# Recognition of GrpE by a helical minibinder

The target was the nucleotide exchange factor GrpE from Sutterellaceae, and the starting design was a minibinder of 63 residues. All structures and binding effects described here were predicted by computation, and none was measured.

Target sequence: MPSEQQLTKAIINMAVEAWHFKEAFEQMIAKAKPEDQVRYRNQLKWSLQRTKEALATAGLHVADIPEGMPFNPSLKITAVNMDEFEPGDDIVIEQVLEPTILTADNRIAHIGSATLATAAEFNATSEPA

Starting binder: DSEREEEEEILEEMIEELEEIAEEKGSDSEIFKMMIEYMKELLKQGRYALVLFFILFFSQFFN

The binder laid its second and third helices against a largely helical target surface. From helix 2, I31, M34, M35 and Y38 covered a patch around target F25 and M28. From helix 3, L50, F53, F54 and F57 surrounded target F21, while F61 reached target Y40 and Q43. Two loop residues formed salt bridges, binder D28 with target R39 and binder R47 with target E17.

Each candidate was made by substitution in the current lead, the best binder up to that point.

## Y38Q

Predicted binding was essentially unchanged by Y38Q in helix 2. The tyrosine had touched target A24 and M28, whereas glutamine reached only M28, suggesting that the ring was dispensable. The starting design remained the current lead.

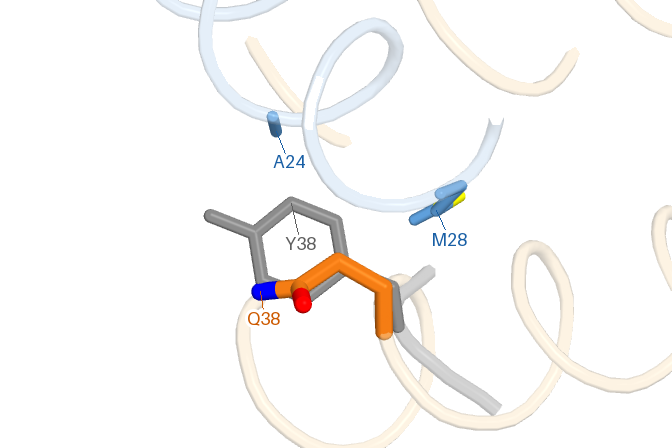
Y38Q beside target A24 and M28, with the old side chain in gray, the new in orange and target residues in blue. Dashes in these pictures mark polar contacts in a single prediction; the text goes by what most predictions agree on, which may be fewer bonds.

## D1S+F53Y

The pair D1S+F53Y was predicted to weaken binding and was not kept. Neither residue at the binder's N-terminus engaged the target consistently. In helix 3, tyrosine retained the phenylalanine's contacts with target M14 and A18 but lost E17 and F21. That loss was a plausible cause, although this candidate could not separate the two substitutions.

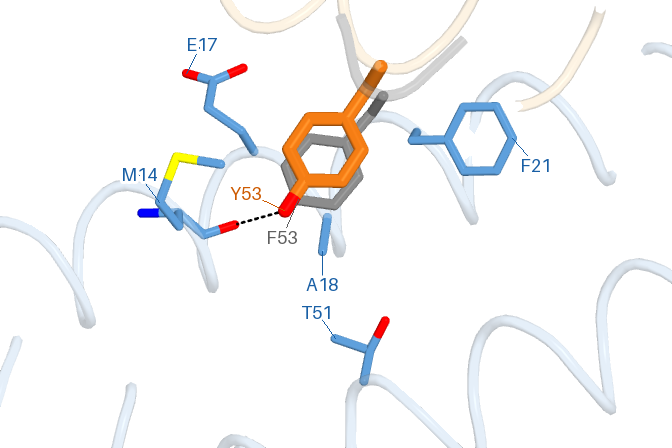
F53Y among target M14, E17, A18 and F21.

## D28Y

With D28Y in the loop before helix 2, predicted binding was greatly reduced. Although near the like-charged target D36, the aspartate had paired with target R39, and had both hydrogen-bonded to and rested against target Y40. The variant could not be placed reliably, so loss of the carboxylate was only a likely explanation.

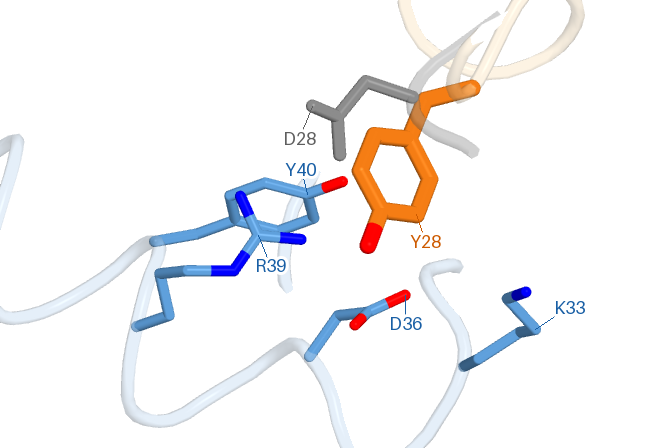
D28Y laid onto the earlier design's pose, near target D36, R39 and Y40.

## D28Q

D28Q was predicted to impair binding severely. The neutral amide made no lasting target contact, and a new contact between binder I31 and target I29 did not compensate. Both replacements thus pointed to a need for aspartate's short, charged side chain, which was retained.

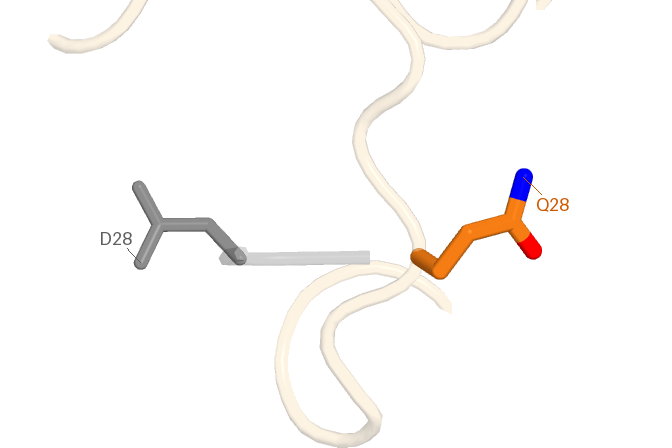
D28Q with the old binder laid onto the new pose and no target residue close enough to draw.

## I31L

In helix 2, I31L was expected to reduce affinity and was set aside. Both isomers lay against target F25 and Y40, so the contacts did not explain the difference.

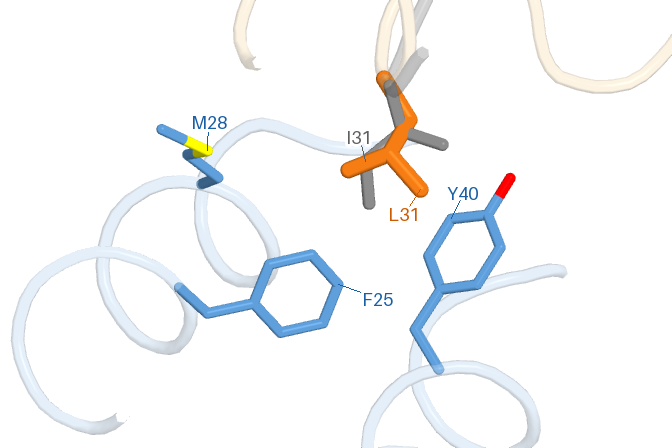
I31L beside target F25, M28 and Y40.

## R47I

Predicted binding was reduced by R47I in the loop before helix 3. Isoleucine only grazed target E17 and had no charge to replace the arginine's salt bridge, which probably accounted for the decline. Arginine stayed.

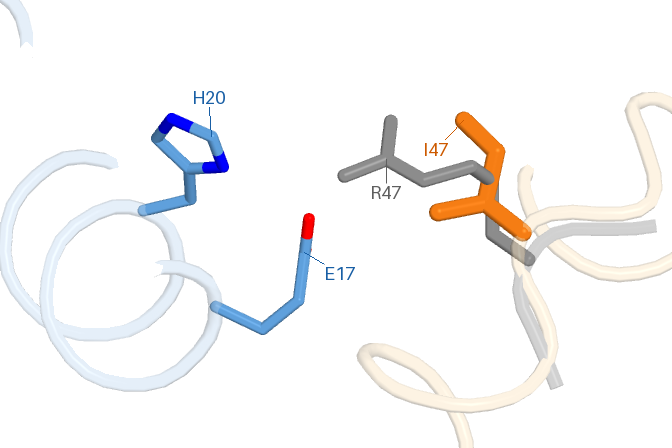
R47I near target E17 and H20.

## F57H

The helix 3 substitution F57H was predicted to weaken binding sharply and was dropped. Phenylalanine had fitted among target F21, F25, Q43, L44 and S47. Histidine kept only F21 and S47, forming a hydrogen bond to the latter. Elsewhere, some contacts were added, but binder D28 no longer rested against target Y40. The polar ring's hydrogen bond appeared to be a poor exchange for hydrophobic coverage.

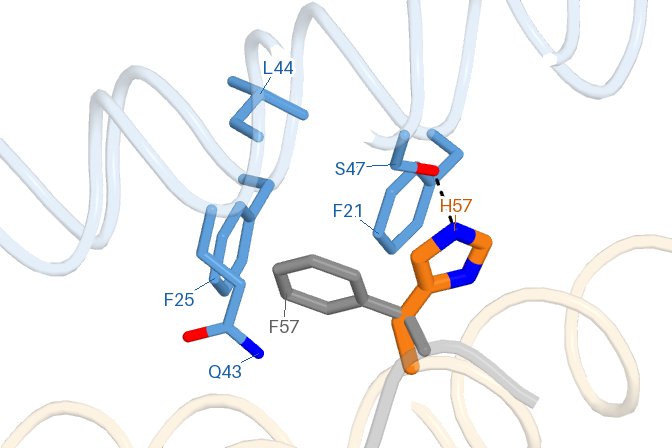
F57H among target F21, F25, Q43, L44 and S47.

## L50Y

L50Y, early in helix 3, was expected to reduce affinity greatly. Leucine had lain against target H20 and F21; tyrosine kept H20 but left F21 and hydrogen-bonded to target E17. Binder F53, F54 and F57 also lost contacts, suggesting that the larger ring disturbed the seating of the helix. The current lead was still the starting design.

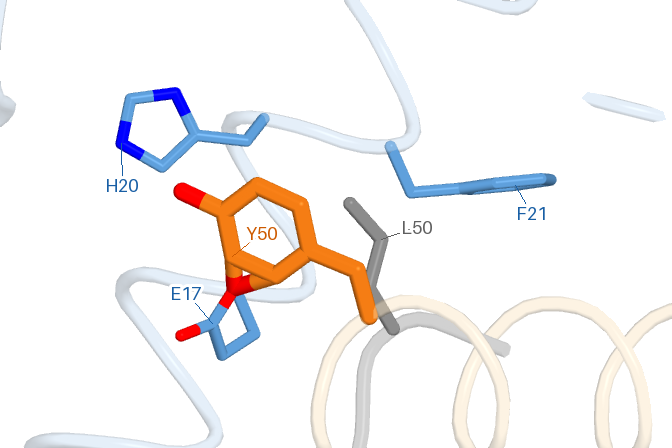
L50Y beside target E17, H20 and F21.

## A49I

Predicted binding was improved by A49I in helix 3. Alanine had scarcely reached target M14 and E17, whereas isoleucine settled against both, probably filling spare room with nonpolar surface. This candidate became the current lead.

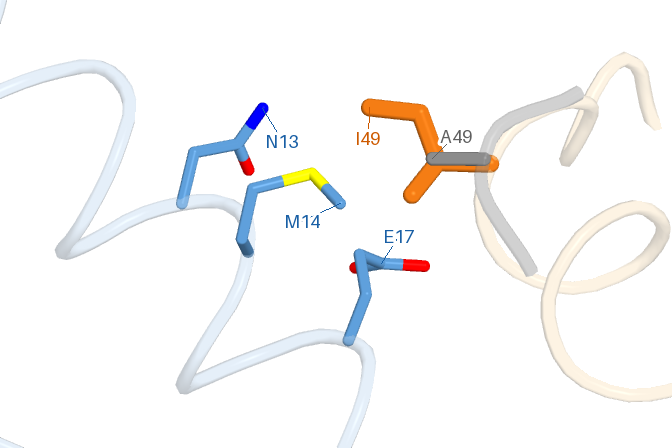
A49I beside target N13, M14 and E17.

## F57A+F61M

Together, F57A+F61M in helix 3 were predicted to impair binding severely and were discarded. Of the former partners of position 57, alanine kept only target F21. Methionine at 61 touched target F25 in place of Y40 and Q43. Lost hydrophobic bulk was a likely cause, but each substitution's share was unknown.

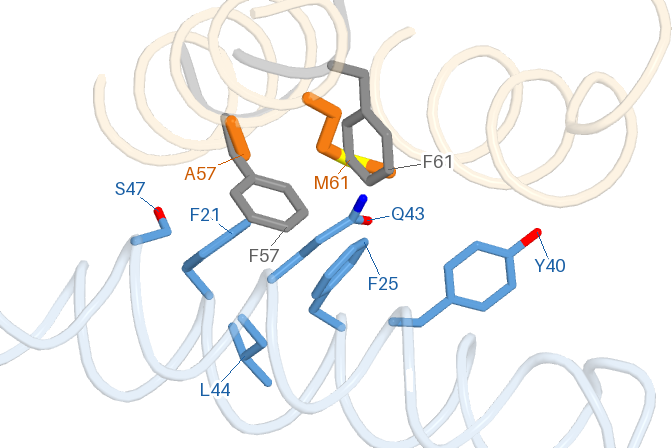
F57A+F61M facing target F21, F25, Y40, Q43 and L44.

## F57M

F57M was predicted to strengthen binding. Methionine gave up target S47 but preserved contact with F21, F25, Q43 and L44, and binder F61 gained contact with target F25. The site seemed to need a sizeable nonpolar group, and a flexible one may have fitted more easily than a ring. F57M joined A49I in the current lead.

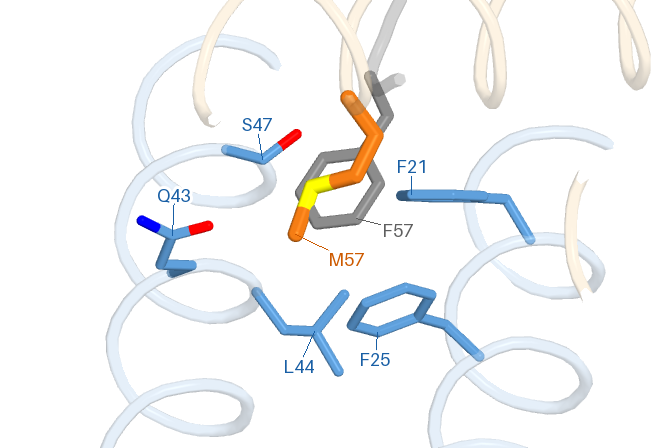
F57M among target F21, F25, Q43, L44 and S47.

## F53K

Predicted binding was greatly reduced by F53K, which was not adopted. The variant had no dependable placement from which to read contacts. Lysine presumably brought a poorly tolerated charge to the site where the ring had covered target A18 and F21, despite the nearby acidic target E17.

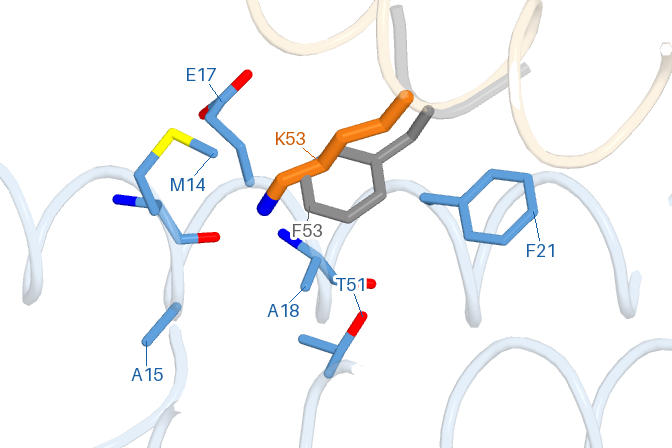
F53K laid onto the earlier design's pose, near target M14, E17, A18 and F21.

## S59I+F61I

Near the end of helix 3, S59I+F61I was expected to enhance affinity, and both substitutions entered the current lead. Position 59 had no persistent target contact before or after, and isoleucine at 61 met target F25 and Y40 as phenylalanine had. Binder F54 gained target F25, while binder Q60 shifted its packing from target W46 to Q43. The helix may have settled more favorably, but neither substitution could be credited alone.

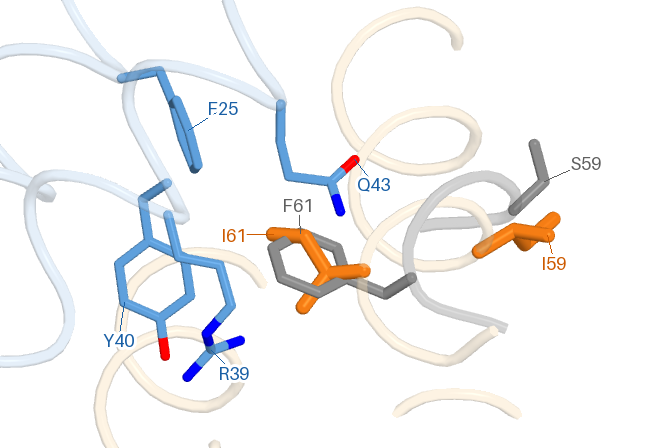
S59I+F61I with target F25, R39, Y40 and Q43.

## E8R+L11A

The helix 1 pair E8R+L11A was predicted to weaken binding greatly and was rejected. Neither position held the target in either design. Nevertheless, binder R47 lost its salt bridge and binder I49 lost target M14 and E17, while binder M35 and L50 gained contacts. A change in the binder's internal packing or charge may have spread to the interface.

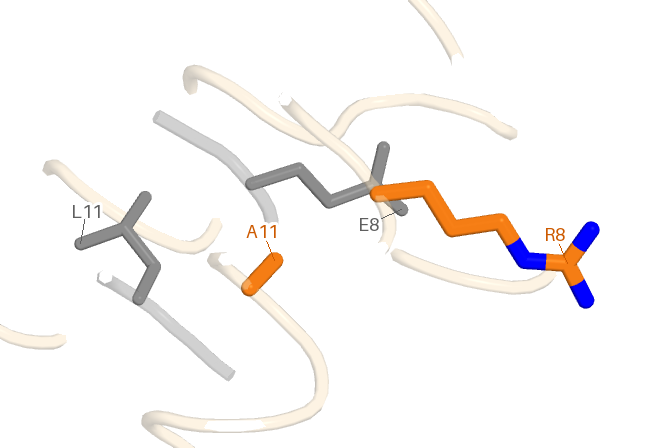
E8R+L11A, with no target residue close enough to draw.

## E17K+Q60W

Predicted binding was reduced by the binder substitutions E17K+Q60W, and neither was kept. Binder position 17, in helix 1, made no regular target contact with either side chain. In helix 3, Q60 had hydrogen-bonded to the backbone and side chain of target Q43; tryptophan lay against target Q43 and W46 without those bonds. Binder D28 also lost its hold on target R39 and Y40, so either loss could have contributed.

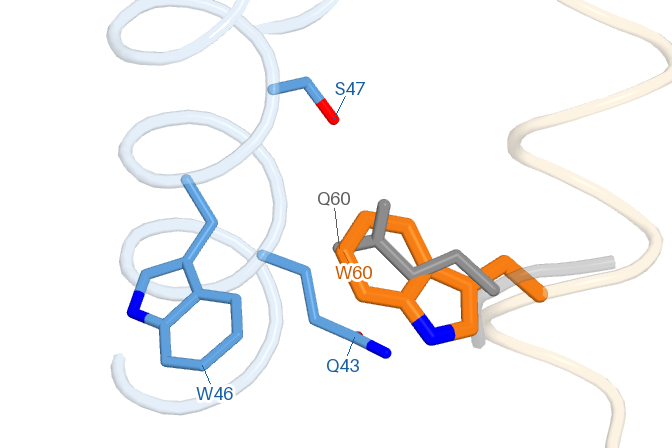
Q60W beside target Q43, W46 and S47.

## F53Y

On its own, F53Y left predicted binding about the same. Tyrosine preserved contact with target E17, A18 and F21, and its added hydrogen bond to the backbone of target M14 brought no evident benefit. Phenylalanine stayed. Because the current lead had changed since D1S+F53Y, that earlier decline could not simply be assigned to D1S.

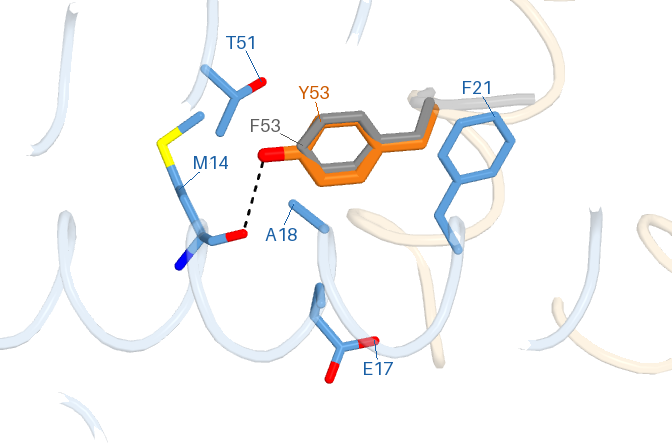
F53Y with target M14, E17, A18 and F21.

## E9K

After the charge reversal E9K in helix 1, predicted binding was effectively unchanged. Neither side chain engaged the target steadily, although binder Q60 gained a contact with target W46. The current lead stood.

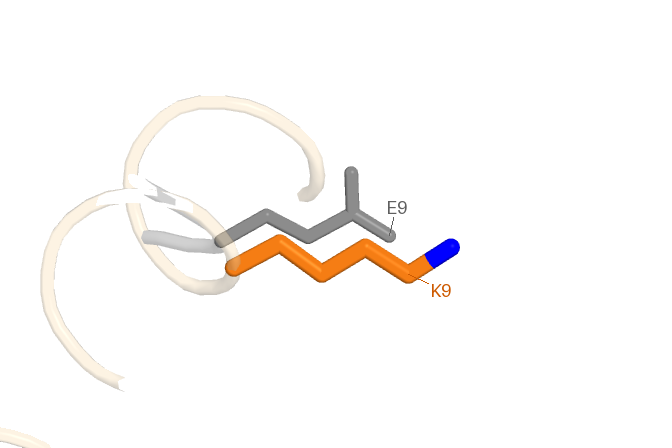
E9K, with no target residue near enough to be shown.

## Q60W

Q60W alone was predicted to impair binding, and glutamine was retained. Tryptophan again touched target Q43 and W46 at the expense of the hydrogen bonds, and binder D28 came close to the like-charged target D36. With the substitution now isolated, glutamine's polar fit appeared to be worth more than added aromatic surface.

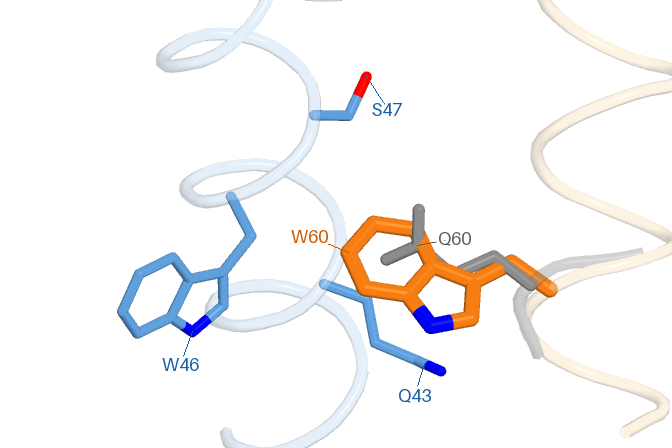
Q60W near target Q43, W46 and S47.

## R47W

The loop substitution R47W was expected to reduce affinity sharply and was not taken up. No reliable bound arrangement emerged. Like isoleucine, tryptophan could not form the salt bridge with target E17, and its bulk may have added to the cost.

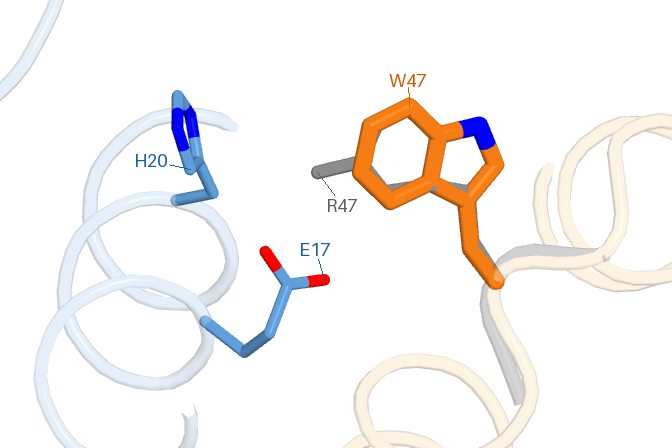
R47W laid onto the earlier design's pose, near target E17 and H20.

## The final design: A49I+F57M+S59I+F61I

The best design overall carried A49I+F57M+S59I+F61I. Its predicted binding was greatly improved over the start, and its interface was modelled with confidence.

Final binder: DSEREEEEEILEEMIEELEEIAEEKGSDSEIFKMMIEYMKELLKQGRYILVLFFILMFIQIFN

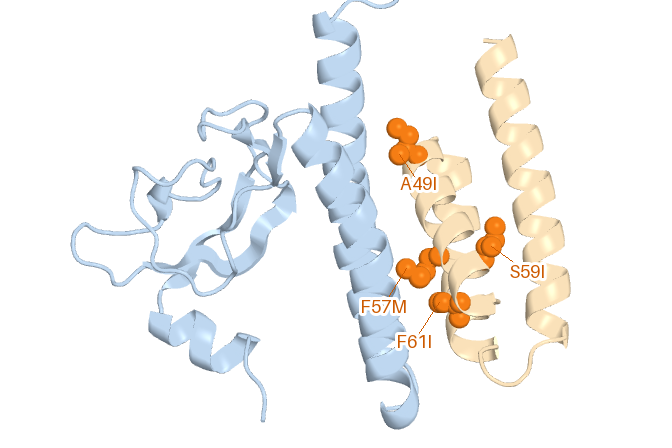
The final complex, with the target in pale blue, the binder in pale orange and the side chains of A49I+F57M+S59I+F61I as orange spheres.

The predictions favored a continuous nonpolar face over target F21, F25 and M28, supplied by binder I31, M34, M35, L50, F53, F54, M57 and I61, and extended toward target M14 by isoleucine at 49. Shape mattered within that face: isoleucine was preferred to leucine at 31, leucine to tyrosine at 50, and methionine to phenylalanine at 57. Position 53 suited an aromatic ring, whereas 38 tolerated the loss of one. The isoleucines at 59 and 61 were supported only as a pair.

Around this face, the predictions favored specific polar partners: aspartate at 28 for target R39 and Y40, arginine at 47 for target E17, and glutamine at 60 for target Q43. They disfavored trading those partners for hydrophobic bulk, neutralizing position 28, placing lysine at 53 or histidine at 57, and combining E8R with L11A, even though that pair lay away from the interface.